Fitting a nanobody to a Photobacterium single-stranded DNA-binding protein

A phenylalanine projects from a strand of the Photobacterium single-stranded DNA-binding protein, offering an aromatic ring in a site otherwise rich in polar and charged side chains. This protein is our target, and the binder is a nanobody. Every structure and binding outcome described here is computed, and none has been measured.

Target sequence: MIVLARINDKDDIEKKTNTNTNTGESRDSGIVKLQLFNPSEVVEARISPELWDAFGGGSDLVKLIDKKVEFKIQHVERSFAGDGGKHVSFSGYHLLGIPTLEAKA

Starting nanobody: EVQLLESGGGEVQPGGSLRLSCAASGSTYDEYYDSWYRQAPGKQREWVSTILDTGTTYYAESVKGRFTISRDNAKNTLYLQMSSLRAEDTAVYYCARIEFIGLSEDDEKTYWGQGTLVTVKP

Predicted complex (target, then binder):
Amino acid sequence: MIVLARINDKDDIEKKTNTNTNTGESRDSGIVKLQLFNPSEVVEARISPELWDAFGGGSDLVKLIDKKVEFKIQHVERSFAGDGGKHVSFSGYHLLGIPTLEAKA
Amino acid sequence: EVQLLESGGGEVQPGGSLRLSCAASGSTYDEYYDSWYRQAPGKQREWVSTILDTGTTYYAESVKGRFTISRDNAKNTLYLQMSSLRAEDTAVYYCARIEFIGLSEDDEKTYWGQGTLVTVKP
């Protein structure tokens, strides 16, 4: 879905690092807090490693601070089967793309 | 590819304790959860415990209060601390990692270890 949102502060952009202990390779991903409007609320959206790299390691998100832009997000709910039914393993948003950073273009 | 290697199985007396380990390698994805399963002779594989990437834990009723799942992210190692062991806990124990790859929720992949045998002698 597409939401009009604002990133309020640099602290609302968080990098997460995962390291392959066998190879020493690291991969970064992110979490961004988005201020929504109507109703006013804050949601967290996870950012995949591929998308995080496309944001220049988060630097392009910093450029969006205090700007109302349209973000494409998807709510994801995942579950696993336990012994008496299913348990929700994840319920939250994923960022699906970068807002147009080339607004003039 | 994720590779999982269980260790720590063995024989123990009823009421005893064991700690199982599952060393994971080969993955850099940040969305996953880890589980323990077990399979007793002549039975289907059954779920034992799950730990989410958030640290939230779940347990089968048969092991609640006796088993503790944990993960050391720095070592990429999953643990199952088993205490107050009973004969019915005898099984091959498997660790599993479920990873979510890319942006799609359909990109779920499950990896399994080879298993480690736990025997609780009567």

Numbering runs sequentially along each chain and follows no antibody scheme. In the starting model that phenylalanine, target F80, is surrounded by binder Y33, W47, T50 and Y58, while binder E31 and D53 form salt bridges with target R46. Each variant is made from the best design so far, called the parent, and is compared with it.

The first variant changes Y to I at position 33, in the CDR1 loop. Next to the parent, it is predicted to bind about equally well. Tyrosine lies against target F80 and S89, whereas isoleucine reaches only F80, so a smaller hydrophobic group seems sufficient here. The parent is kept.

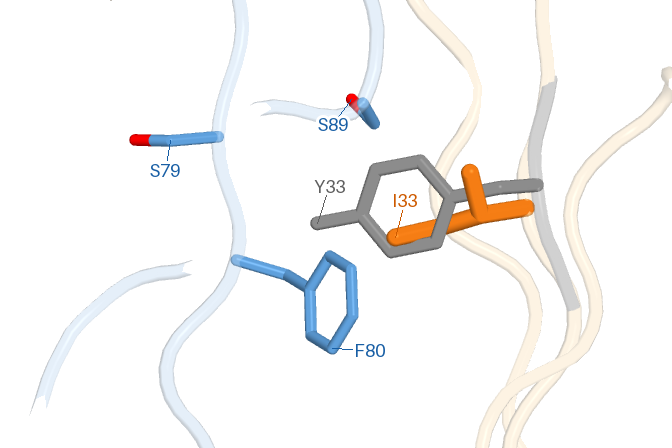
Y to I at position 33, with the old side chain in gray, the new one in orange and target S79, F80 and S89 in blue. Each close-up shows one of several predicted models, with close polar atoms joined by dashes; a bond that most other predictions lack is treated as absent in the text.

The expected effect of Y to H at position 29 together with D to T at position 30 is that binding gets neither stronger nor weaker. Position 29 trades its contact with target R27 for a backbone hydrogen bond to N18, and position 30 leaves target S29 to rest against N18. Binder D53 loses its salt bridge to target R46. The gains may offset the losses, and neither mutation is retained.

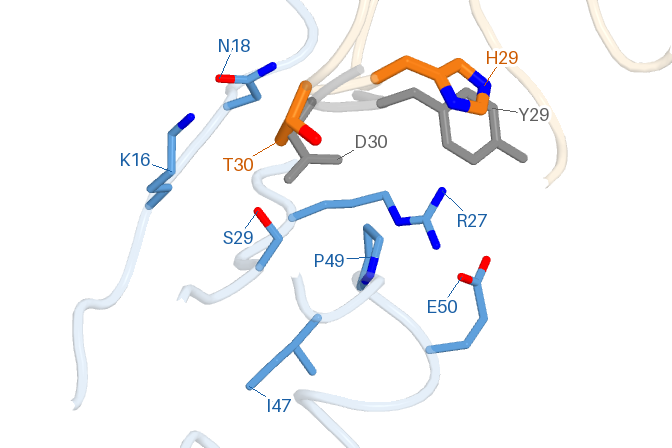
Y to H at position 29 and D to T at position 30, near target N18, R27 and S29.

When E to K at position 108 is modeled, the complex is greatly stabilized. Neither residue at this CDR3 position makes a lasting contact with the target, so direct contacts do not explain the gain. Elsewhere, binder Y33 and L52 shift from target S89 to F90, and binder Y58 gains target V88. Reversing a charge in an acidic stretch of the loop may let the nanobody settle onto more hydrophobic surface. This variant becomes the parent.

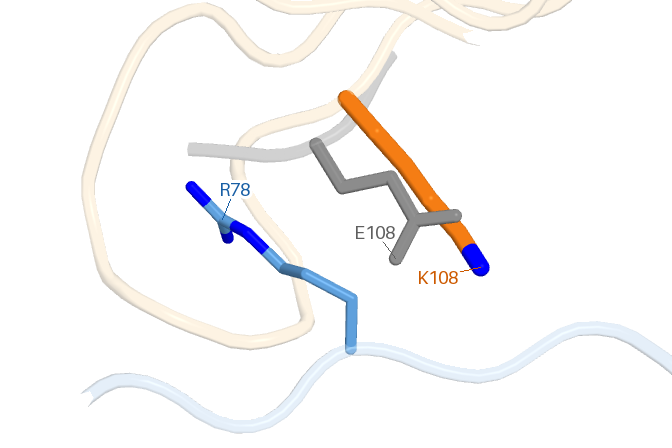
E to K at position 108, with target R78.

Changing L to E at position 103, also in CDR3, is estimated to diminish binding. Leucine covers target V76 and H94. Glutamate stays against H94 and hydrogen bonds to it, and adds a backbone hydrogen bond to target R78, but gives up V76. The new bonds probably do not repay the lost nonpolar contact and the cost of drawing a charge out of water. Leucine stays.

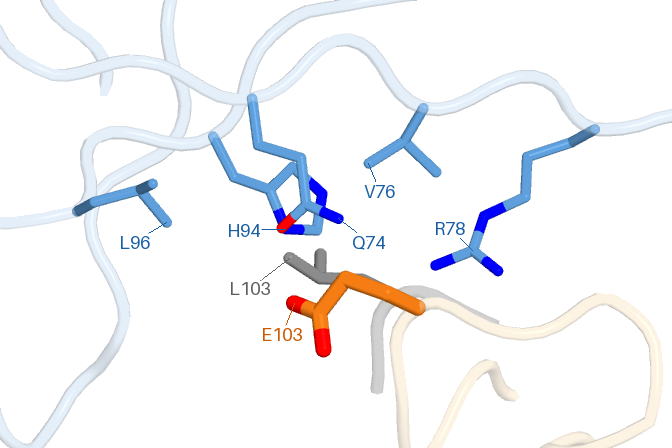
L to E at position 103, among target V76, R78 and H94.

Combining T to I at position 56 with K to E at position 108 is predicted to be very detrimental to binding. Neither position holds the target before or after. However, binder Y33 slips from target F90 back to S89, and binder E31 switches its salt bridge from target R78 to R46. Because the second mutation undoes the earlier gain, it is the probable cause, although the change at position 56 in CDR2 is not tested alone. The parent stands.

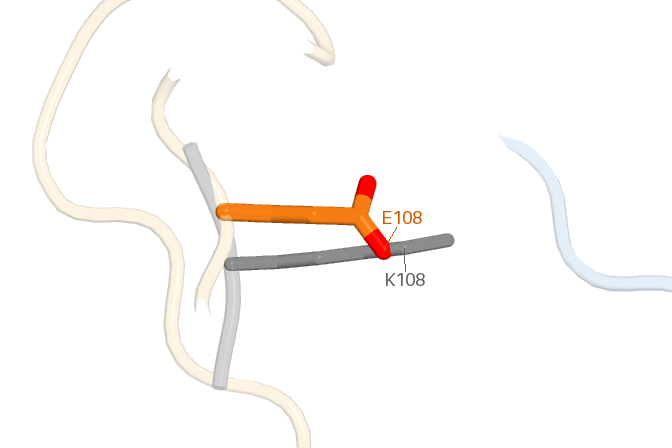
K to E at position 108, with no target residue near enough to be drawn.

With D to R at position 30 and E to S at position 105, the predicted interface is better than the parent's. The aspartate touches target S29 and pairs with R46, whereas the arginine reaches a target helix, lying against P49 and pairing with E50, despite the nearby positive charge of target R27. At position 105, a glutamate with no regular partner gives way to a serine that hydrogen bonds to target R78 and the backbone of E77. Either mutation could be responsible, and both pass into the new parent.

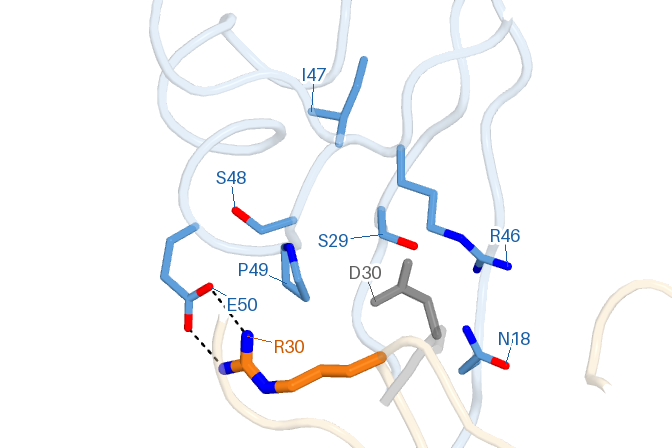
D to R at position 30, with target S29, R46, P49 and E50.

The next variant changes R to D at position 30 and Y to F at position 33, and is predicted to bind far worse than the parent. Position 30 leaves target P49 and E50 for S29, and binder G26 loses its hydrogen bonds to target T21. Phenylalanine keeps the tyrosine's contacts with target F80 and F90 and adds R78. The contacts point toward the loss of arginine, but the missing hydroxyl may matter too. Both mutations are dropped.

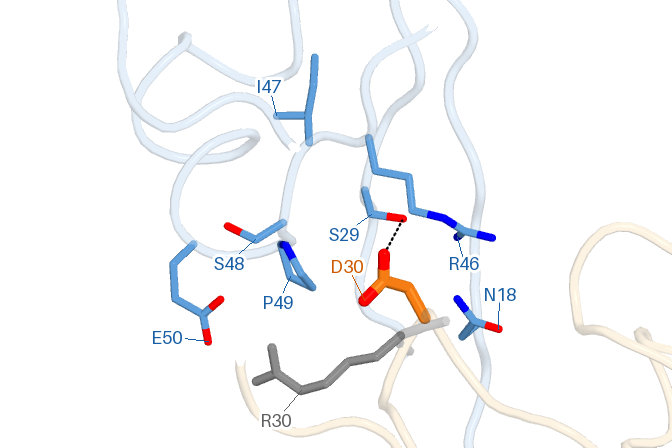
R to D at position 30, with target S29, R46, P49 and E50.

For L to A at position 103, the predicted effect is that binding gets much weaker. The backbone hydrogen bond to target R78 survives, but a methyl group no longer reaches target H94. Taken with the glutamate variant, this suggests that the position needs both bulk and nonpolar character. The parent keeps its leucine.

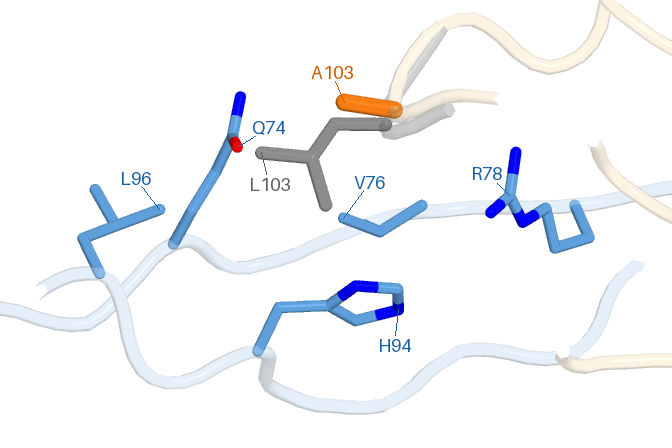
L to A at position 103, among target V76, R78 and H94.

When T to L at position 50 is modeled, the complex is destabilized. Both side chains at this CDR2 position touch target F80, but with leucine present, binder Y58 loses its own contact with that ring. The larger residue may crowd a pocket that several side chains share, so added hydrophobicity need not help. Threonine is retained.

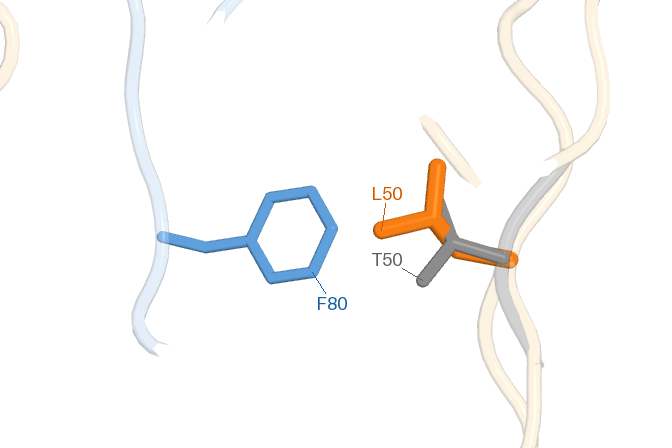
T to L at position 50, beside target F80.

Changing Y to F at position 58 is estimated to leave binding about the same. Either ring at this CDR2 position rests on target F80 and V88, which suggests that the ring does the work and the hydroxyl adds little. The parent is unchanged.

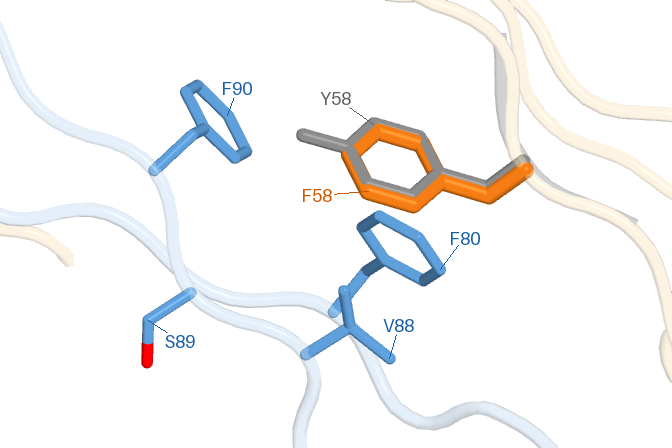
Y to F at position 58, with target F80, V88, S89 and F90.

The mutation of D to L at position 53 is expected to harm binding severely. This CDR2 aspartate forms a salt bridge with target R46, whereas leucine, similar in shape but uncharged, finds no stable partner. Binder L103 and S104 also lose their backbone hydrogen bonds to target R78, so the charge pair may help position the whole nanobody. Aspartate stays.

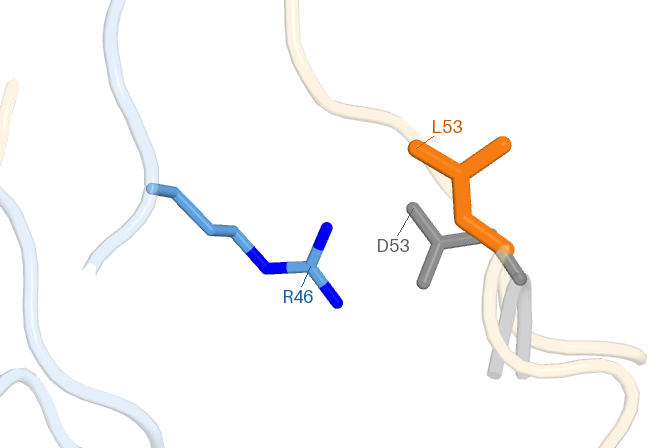
D to L at position 53, beside target R46.

With Y to F at position 29 and R to G at position 30, the modeled interface is worse than the parent's. Phenylalanine preserves the tyrosine's contacts with target N18 and R27, but glycine has no side chain to offer target P49 and E50. Losing hold of that helix is the more plausible cause, though the mutations are not separated. Neither is carried forward.

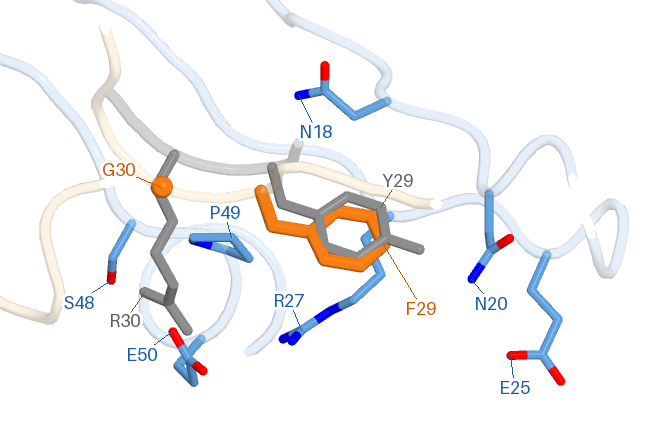
Y to F at position 29 and R to G at position 30, with target N18, R27, P49 and E50.

A variant with F to T at position 100 is predicted to bind far worse than the parent. This CDR3 phenylalanine lies against target R78 and F90, and an aromatic face suits both a guanidinium group and another ring. The threonine variant cannot be placed reliably on the target, so its contacts are unknown. A small polar side chain presumably cannot replace the ring, and the parent is kept.

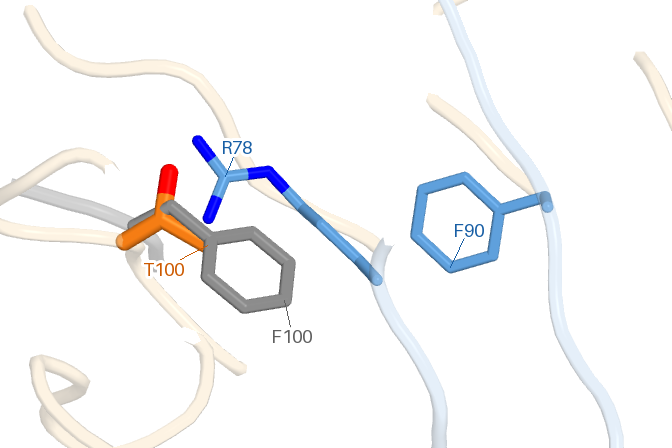
F to T at position 100, with target R78 and F90.

The expected effect of S to R at position 105 is little change in binding. Serine's hydrogen bonds to target E77 and R78 disappear, as do the backbone bonds from binder L103 and S104 to R78, and arginine makes no persistent contact in return. The contacts do not explain this tolerance, which warns against assuming that every modeled hydrogen bond is needed. Serine remains.

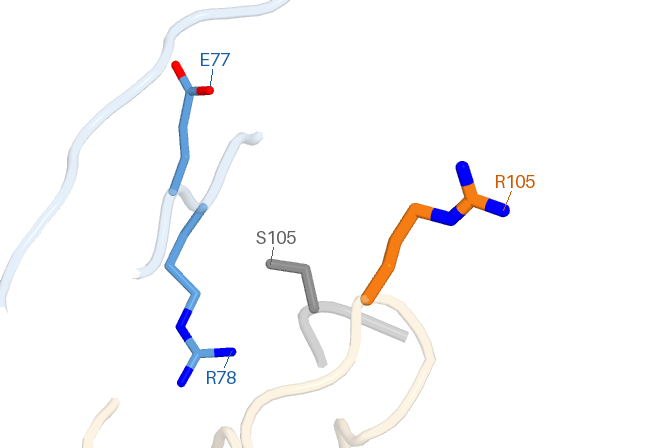
S to R at position 105, with target E77 and R78.

When G to L at position 26 and D to E at position 53 are modeled together, the complex is strongly destabilized. Glycine's backbone hydrogen bonds with target T21 give way to a leucine contact with N20, and neighboring CDR1 residues shift. Glutamate keeps the salt bridge to target R46 and adds one to K16. The loop may need glycine's flexibility, although the longer acid could also displace the binder. Both mutations are discarded.

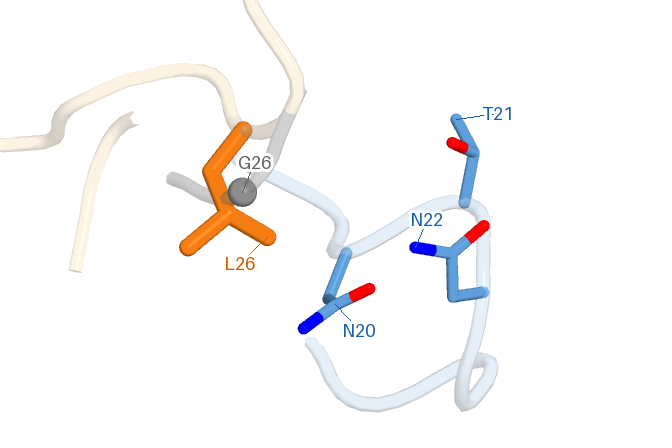
G to L at position 26, near target N20, T21 and N22.

Changing F to L at position 100 along with S to N at position 104 is estimated to diminish binding. Leucine still meets target R78 and F90, but asparagine only grazes R78, where serine makes a backbone hydrogen bond. Binder L103 and S105 also lose hydrogen bonds to that target strand. Either the missing flat ring or a disturbed loop could account for the result, and the parent stands.

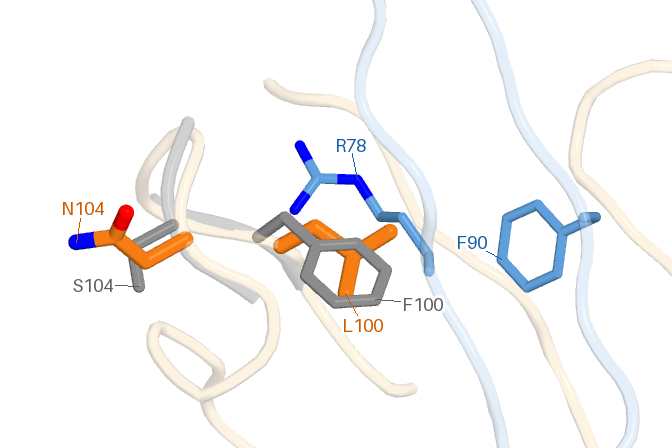
F to L at position 100 and S to N at position 104, with target R78 and F90.

Pairing F to D at position 100 with S to D at position 105 is predicted to be very detrimental to binding. In the parent these positions engage target E77, R78 and F90, but the variant yields no trustworthy arrangement of the complex. Acids might seem natural partners for target R78, yet removing the ring probably costs more than they return, in line with the threonine variant. Neither mutation is kept.

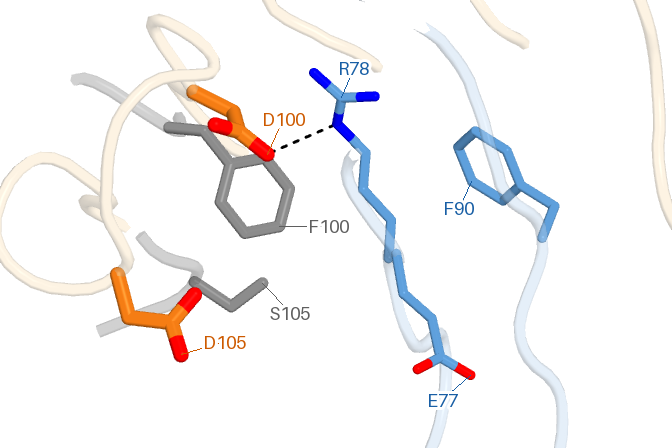
F to D at position 100 and S to D at position 105, with target E77, R78 and F90.

The best design therefore carries D to R at position 30, E to S at position 105 and E to K at position 108. It is predicted to bind far better than the starting nanobody, and its interface is modeled with confidence.

Final nanobody: EVQLLESGGGEVQPGGSLRLSCAASGSTYREYYDSWYRQAPGKQREWVSTILDTGTTYYAESVKGRFTISRDNAKNTLYLQMSSLRAEDTAVYYCARIEFIGLSSDDKKTYWGQGTLVTVKP

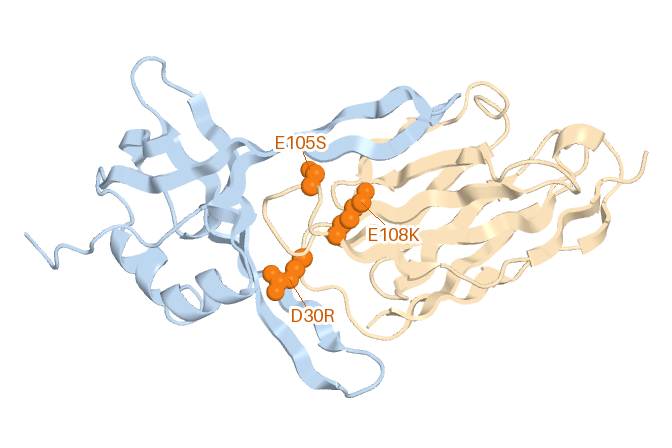
The whole final complex, with the target in pale blue, the binder in pale orange and the side chains that differ from the start as orange spheres.

Against this target, the predictions favor a hydrophobic center with well-placed charges around it. In CDR3 they favor an aromatic ring at position 100 against target R78 and F90, and a bulky nonpolar residue at position 103 against target H94. Around target F80, binder position 50 does better with threonine than leucine, position 58 accepts tyrosine or phenylalanine, and position 33 tolerates isoleucine, at least in the starting design.

The favored charges are aspartate at position 53 for target R46 and lysine in place of glutamate at position 108, whose effect appears indirect. Paired mutations also suggest keeping arginine at position 30 for target P49 and E50, and glycine at position 26 beside target T21, while position 105 accepts either serine or arginine. The changes the predictions most clearly discourage are shrinking or charging binder F100 or L103, crowding target F80, removing the acid that faces target R46, and returning an acid to position 108.